Shaping a minibinder against a YqaJ domain protein

A tryptophan on one of the target's helices marks this site, with a glutamine and a tyrosine just before it in the chain. The target is a YqaJ viral recombinase domain-containing protein, possibly just one domain of it, and the binder has 71 residues. Structures and binding changes alike are computed, not measured in the lab.

Target: MKGTLIKRASSLDAVSIESPMTGLGIPDVNYTHGWIECKALKAWPKGAEANPVRFPHAWTKEQQVWGYRREKRGGISLVCCKVSSTWFFFSATTLKVNNLWDNMTRPEMYQWSLKVFEKSLPQKELCEFLKSPYQI

Starting binder: MRFTVSPRFLVLAAYLPGAVRVVIYDRRAGGPAATRDRAATPENREETLLRLLERMLARARRLDREARRRQ

A model of the two together, with the target as the first chain:
């Protein structure tokens, strides 16, 4: 999923940061305007309509704090979750202040996301979103 | 905020950065039937959300009636 994101956002210099040296919480992907932390699931878990969807290798406290702090200081720090073929993007602040880290049902992922892309990740629409993700 | 219109349709509302959002969620489809966002400031977001929510609840009730008629 991260490879597709980098390819579709290549015009914004999206690159993988695969080797964080420590537990600093730095997100997986950097691009011209900010940072994106990525997680994926192949399918919706059974019970996702009523129970929180859990991701393997859930976000560390350091990752949660890093993103929140970055946004508080005026930066862009997004969280991208791909489940099945659907791509959800969230503000790190939204996840922190509403206690949503690894704690959303399927309906809640639609409720709280900044943007959702179904089935595909179209380059033009993705890049438009990534340049100004907090504007509607 | 969450409103159950019927066993099939939920209406979900959120405050997002710089905006309010209302989603009509279709439990049979496992996804939204409609999503509407409106720009909002901290000062007006409550009023903005309530206006949007009223319209979306009415829309969800129409969708529910239409869905039930086909059954």

Each trial edits the binder and is compared with the parent, the best design so far.

Problem: Trial 1 changes leucine 16 to methionine and arginine 27 to leucine. Leu16, on strand 2, rests against target Trp112; Arg27, in a loop, grazes target Glu49. Would the variant bind less well than the parent?

Solution: Yes, far less well, by prediction. Met16 adds target Leu114 and Ile136, and Leu27 lies against Glu49, but binder Met1 and Arg21 each lose a hydrogen bond. Those losses may outweigh the added packing.

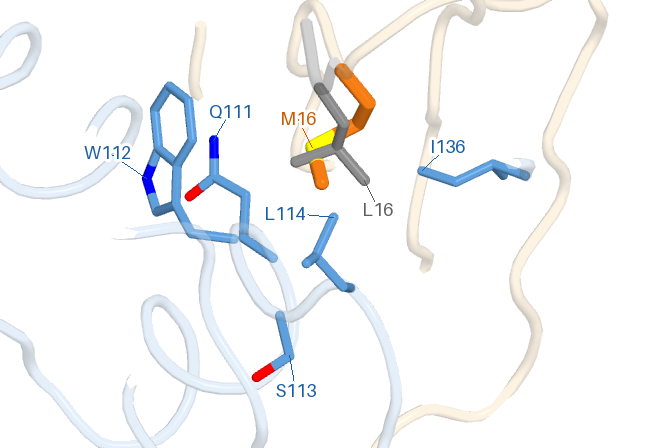
Leucine 16 to methionine near target Trp112, Leu114 and Ile136, with the old side chain gray, the new orange and the target blue. Only one of the repeated predictions is pictured each time, with dashes for its possible hydrogen bonds; the description keeps to bonds found in a majority of the models.

Problem: Trial 2 changes alanine 14 to proline on strand 2 and proline 32 to arginine on strand 4. Ala14 contacts target Gln111 and Trp112; Pro32 contacts target Tyr110. Is binding unchanged?

Solution: No, predicted binding drops sharply, and no reliable complex emerges. Proline lacks a backbone amide hydrogen and may disrupt strand 2, though either edit could be responsible.

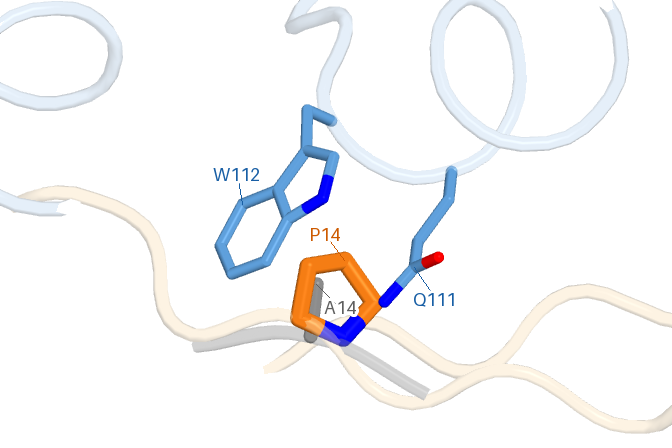
Alanine 14 to proline beside target Gln111 and Trp112.

Problem: Trial 3 changes tyrosine 15 to isoleucine on strand 2 and glycine 31 to arginine on strand 4. The old residues brush target Trp112 and Tyr110, respectively. Is the association less stable?

Solution: No, it is modelled as more stable, and this becomes the parent. Ile15 stays peripheral while Arg31 lies against Tyr110. Arginine suits aromatic rings, but isoleucine's preference for strands may also help.

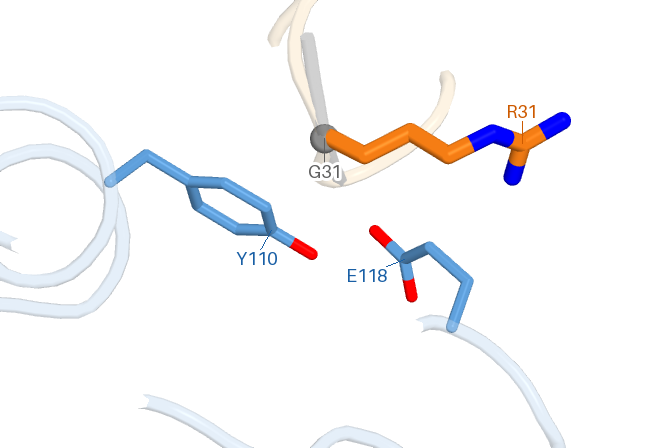
Glycine 31 to arginine with target Tyr110 and Glu118.

Problem: Trial 4 changes leucine 12 to isoleucine and glycine 30 to methionine. Leu12, on strand 2, contacts target Pro107 and Gln111; Gly30, on strand 4, makes a backbone hydrogen bond to target Arg106. Would this weaken binding?

Solution: Yes, greatly, in the prediction. Those contacts survive and Met30 adds packing with Glu49 and Arg106, but binder Leu10 leaves Pro107. Branching at 12 or bulk at 30 may shift the fit.

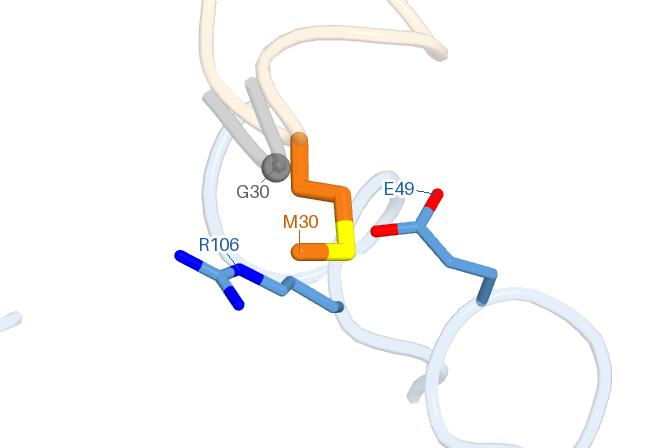
Glycine 30 to methionine near target Glu49 and Arg106.

Problem: Trial 5 changes alanine 14 to leucine and arginine 31 to tryptophan. Ala14 sits against target Gln111 and Trp112, and Arg31 against target Tyr110. Does binding stay the same?

Solution: No, computed binding falls steeply, with no trustworthy placement. Both replacements for Ala14 have now accompanied large losses, suggesting little room there, though neither came alone.

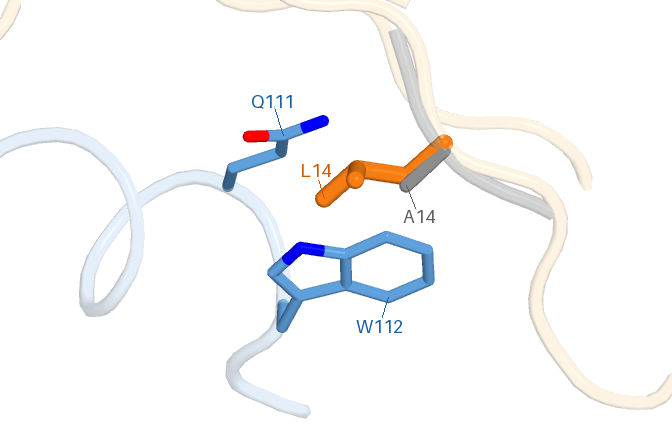
Alanine 14 to leucine, overlaid on the parent's pose, by target Gln111 and Trp112.

Problem: Trial 6 changes arginine 2 to lysine, tyrosine 25 to histidine and arginine 27 to alanine. Arg2, on strand 1, has no lasting target contact. Tyr25, on strand 3, hydrogen-bonds to target Glu49 and packs with it, Pro107 and Tyr110. Arg27 skims Glu49. Is the complex destabilized?

Solution: Yes, it is predicted to be far less stable. His25 keeps the hydrogen bond but loses Tyr110. The smaller ring may contribute, as may removing a positive charge near Glu49.

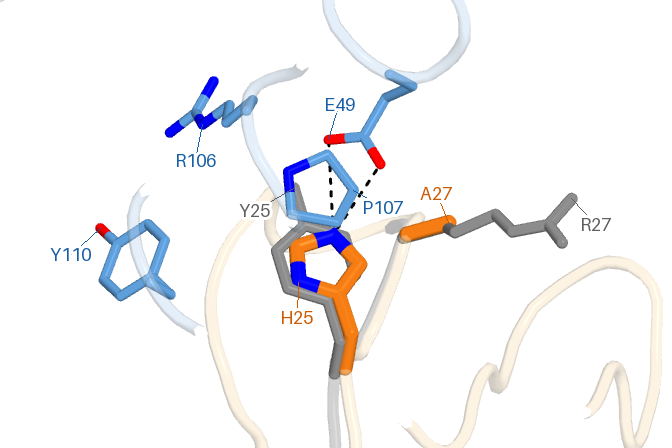
Tyrosine 25 to histidine and arginine 27 to alanine near target Glu49, Pro107 and Tyr110.

Problem: Trial 7 changes arginine 21 to leucine, arginine 27 to methionine and alanine 29 to leucine. Arg21, on strand 3, hydrogen-bonds to the backbone of target Tyr110 and Ser113. Loop residues Arg27 and Ala29 graze target Glu49 and Arg106, respectively. Would the variant bind less well?

Solution: Yes, expected binding is far weaker, and the binder's position is uncertain. Leucine's side chain cannot donate hydrogen bonds, one plausible cause.

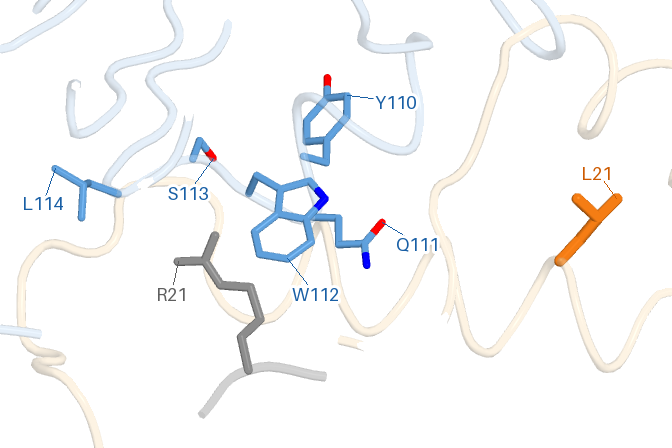
Arginine 21 to leucine, overlaid on the parent's pose, near target Tyr110 and Ser113.

Problem: Trial 8 changes arginine 21 to histidine and tyrosine 25 to histidine. Arg21 bonds to the target backbone, while Tyr25 spans target Glu49, Pro107 and Tyr110. Is binding left unchanged?

Solution: No, modelled binding declines greatly, without a dependable pose. His21 may be too short to reach the backbone oxygens.

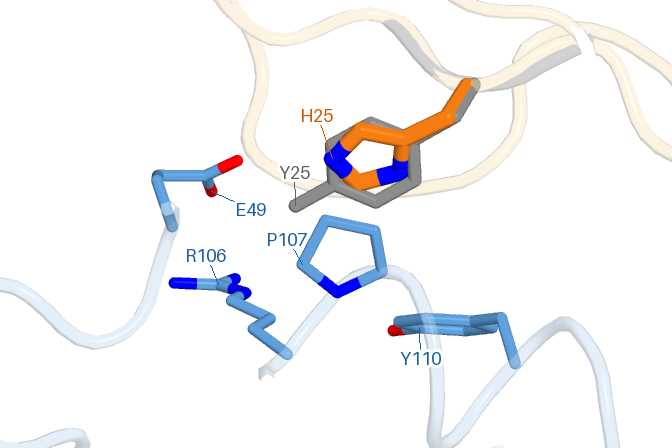
Tyrosine 25 to histidine, overlaid on the parent's pose, near target Glu49, Pro107 and Tyr110.

Problem: Trial 9 changes methionine 1 to tryptophan, arginine 21 to lysine and tyrosine 25 to arginine. Met1, on strand 1, brushes target Gln111; Arg21 bonds to the target backbone, and Tyr25 to target Glu49. Does the association lose stability?

Solution: Yes, a great deal, by prediction, and no convincing complex forms. Losing the ring at 25 or crowding position 1 could explain it, but the edits cannot be separated.

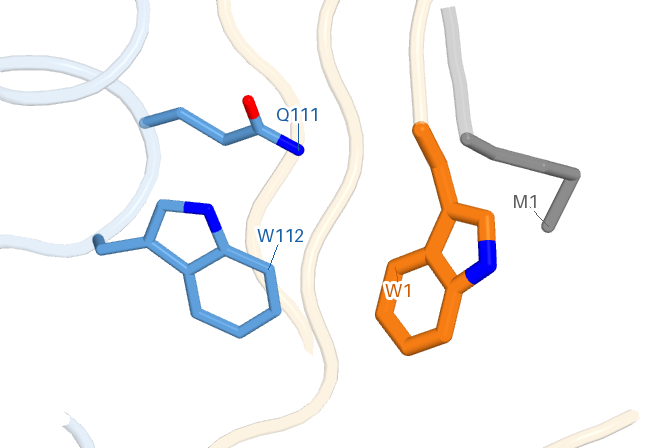
Methionine 1 to tryptophan, overlaid on the parent's pose, beside target Gln111 and Trp112.

Problem: Trial 10 changes tyrosine 25 to tryptophan, arginine 27 to histidine and aspartate 37 to phenylalanine. Tyr25 covers target Glu49, Pro107 and Tyr110; Arg27 skims Glu49; Asp37, on strand 4, contacts target Ile136. Would binding be weaker?

Solution: No, predicted binding is about the same, and the parent stays. Trp25 adds target Arg106, His27 hydrogen-bonds to Glu49, and Phe37 shifts to target Gln135. Binder Leu10 and Arg31 lose their packing, perhaps cancelling the gains.

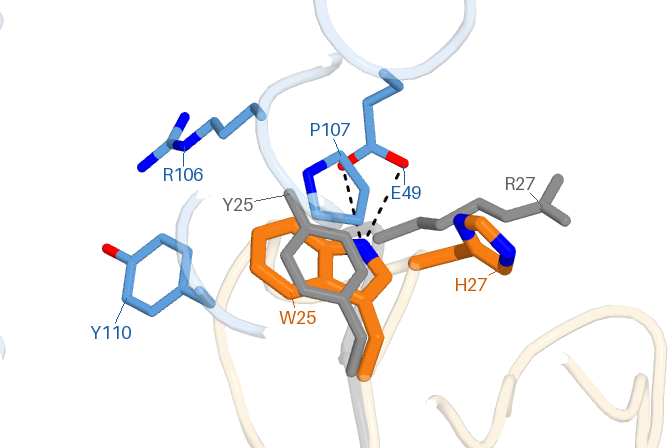
Tyrosine 25 to tryptophan and arginine 27 to histidine near target Glu49, Arg106 and Tyr110.

Problem: Trial 11 changes alanine 13 to aspartate, isoleucine 15 to phenylalanine and tyrosine 25 to tryptophan. Ala13, on strand 2, makes a backbone hydrogen bond to target Gln111; Ile15 grazes target Trp112; Tyr25 bonds to target Glu49. Does binding hold steady?

Solution: No, computed binding goes far down. The Gln111 bond persists and Trp25 makes the same contacts as in trial 10, so contacts explain little. Aspartate, which favors strands poorly, is one suspect.

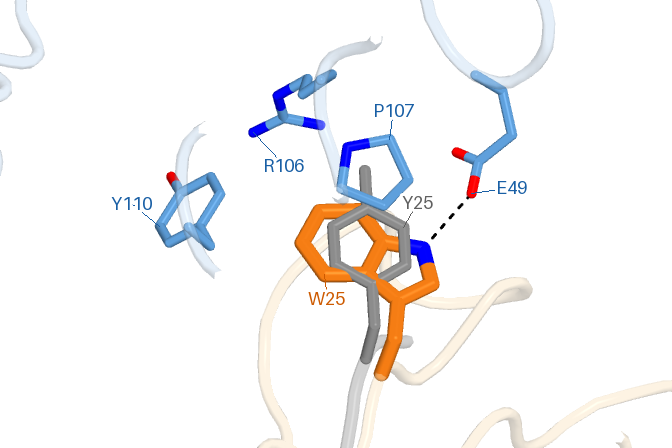
Tyrosine 25 to tryptophan near target Glu49, Arg106, Pro107 and Tyr110.

Problem: Trial 12 changes isoleucine 15 to valine and alanine 19 to leucine. Ile15 brushes target Trp112; Ala19, on strand 3, contacts target Ile136. Is the association less stable?

Solution: No, modelled stability is about the same, and the parent is kept. Both positions retain their partners, though binder Arg21 loses its Tyr110 bond. These spots seem tolerant of modest hydrophobic swaps.

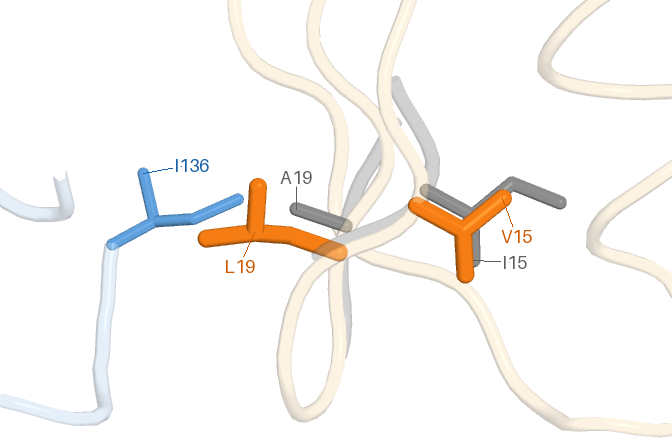
Alanine 19 to leucine and isoleucine 15 to valine, with target Ile136.

Problem: Trial 13 changes leucine 10 to methionine, leucine 16 to tyrosine and valine 23 to alanine. Leu10, on strand 2, contacts target Pro107; Leu16 meets target Trp112 and Ile136; Val23, on strand 3, skims target Tyr110 and Gln111. Would the variant bind less well?

Solution: Yes, far less well in the model, with no reliable placement. Tyr16 may fit poorly, or Ala23 may weaken the binder's sheet.

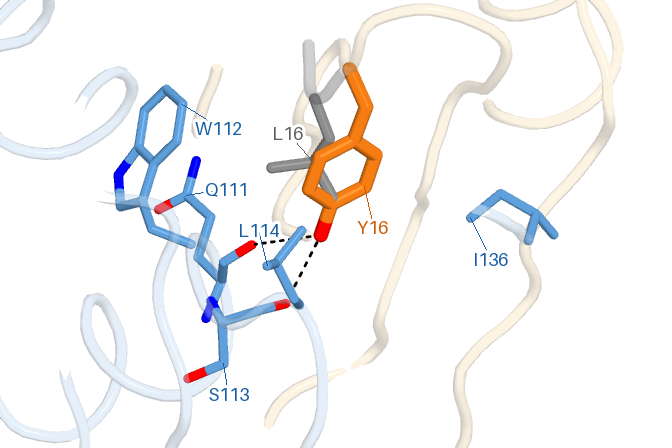
Leucine 16 to tyrosine near target Trp112, Leu114 and Ile136.

Problem: Trial 14 changes arginine 2 to lysine, arginine 21 to lysine and tyrosine 25 to histidine. Arg2 has no steady partner, Arg21 bonds to the backbone of target Tyr110 and Ser113, and Tyr25 covers target Glu49, Pro107 and Tyr110. Is binding unchanged?

Solution: No, predicted binding goes up, making this the parent. Lys21 keeps both backbone bonds, adds another to Ser113 and packs against target Gln111. His25 retains Glu49 and Pro107. Trial 6 shared the other two edits, so Lys21 with Arg27 retained likely makes the difference.

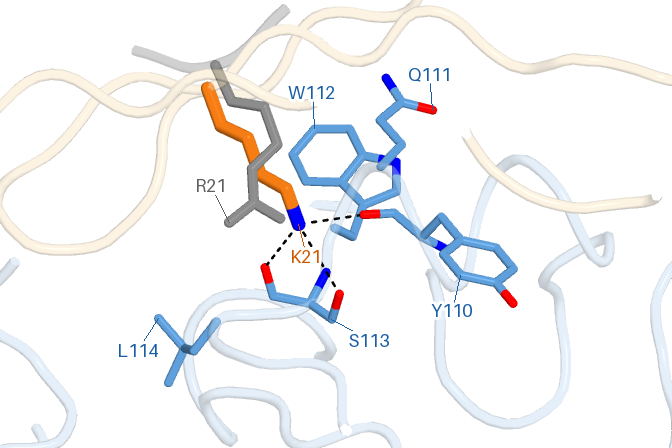
Arginine 21 to lysine among target Tyr110, Gln111 and Ser113.

Problem: Trial 15 changes lysine 21 to arginine and arginine 27 to lysine. Lys21 engages target Tyr110, Gln111 and Ser113; Arg27 grazes target Glu49. Does the complex become less stable?

Solution: Yes, far less, by prediction. Arg21 keeps only the Ser113 backbone bond, and binder Leu16 leaves target Leu114. Lysine's compact tip may fit better at 21, although the edit at 27 could also matter.

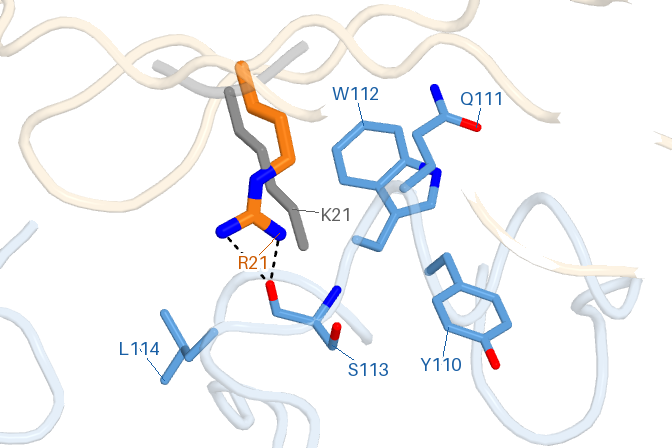
Lysine 21 to arginine among target Tyr110, Gln111 and Ser113.

Problem: Trial 16 changes valine 5 to isoleucine and histidine 25 to tyrosine. Val5, on strand 1, has no lasting target contact; His25 bonds to target Glu49 and touches target Pro107. Would the variant bind less well?

Solution: No, it is predicted to bind better and is carried forward. Tyr25 regains packing with Glu49 and Tyr110, and binder Met1 gains a backbone bond to target Gln111. The larger ring probably helps, though Ile5 may act through the fold.

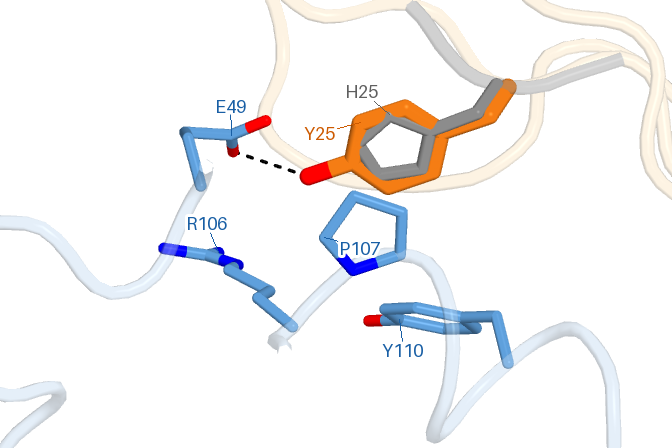
Histidine 25 to tyrosine near target Glu49, Pro107 and Tyr110.

Trial 16 gives the best design, with a confidently modelled interface and far better predicted binding than the start. It carries Lys2, Ile5, Ile15, Lys21 and Arg31, with Tyr25 restored.

Final binder: MKFTISPRFLVLAAILPGAVKVVIYDRRAGRPAATRDRAATPENREETLLRLLERMLARARRLDREARRRQ

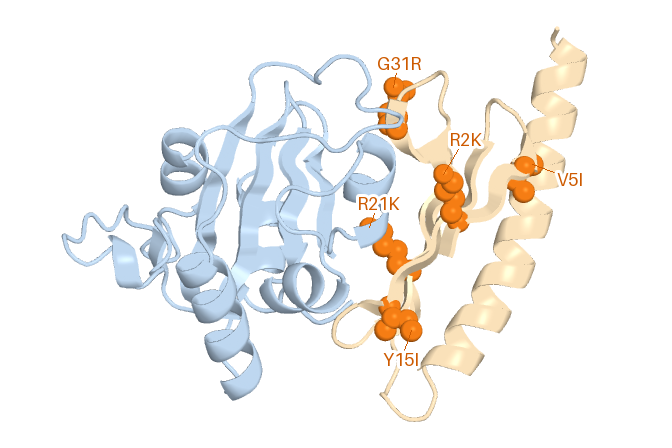
The final complex, with the target pale blue, the binder pale orange and side chains that differ from the start as orange spheres.

The predictions favor a binder whose strands cover the target from Arg106 to Leu114. Binder Leu10, Leu12, Ala14 and Leu16 supply nonpolar packing along target Pro107, Gln111 and Trp112, while the backbones of binder Met1, Ala13 and Gly30 provide hydrogen bonds. Position 21 favors a long, positive donor, best lysine here, for the backbone of target Tyr110 and Ser113. Position 25 favors a ring that can hydrogen-bond to target Glu49, with tyrosine also reaching Tyr110, where binder Arg31 and Pro32 rest.

With the caution that edits always came in groups, the predictions argue against enlarging binder Ala14 or Gly30, shortening residue 21, putting aspartate at 13, or replacing Leu16. Arg27 also seems worth keeping, since only histidine replaced it without a large predicted loss. Added contacts alone are a poor guide when existing ones slip away.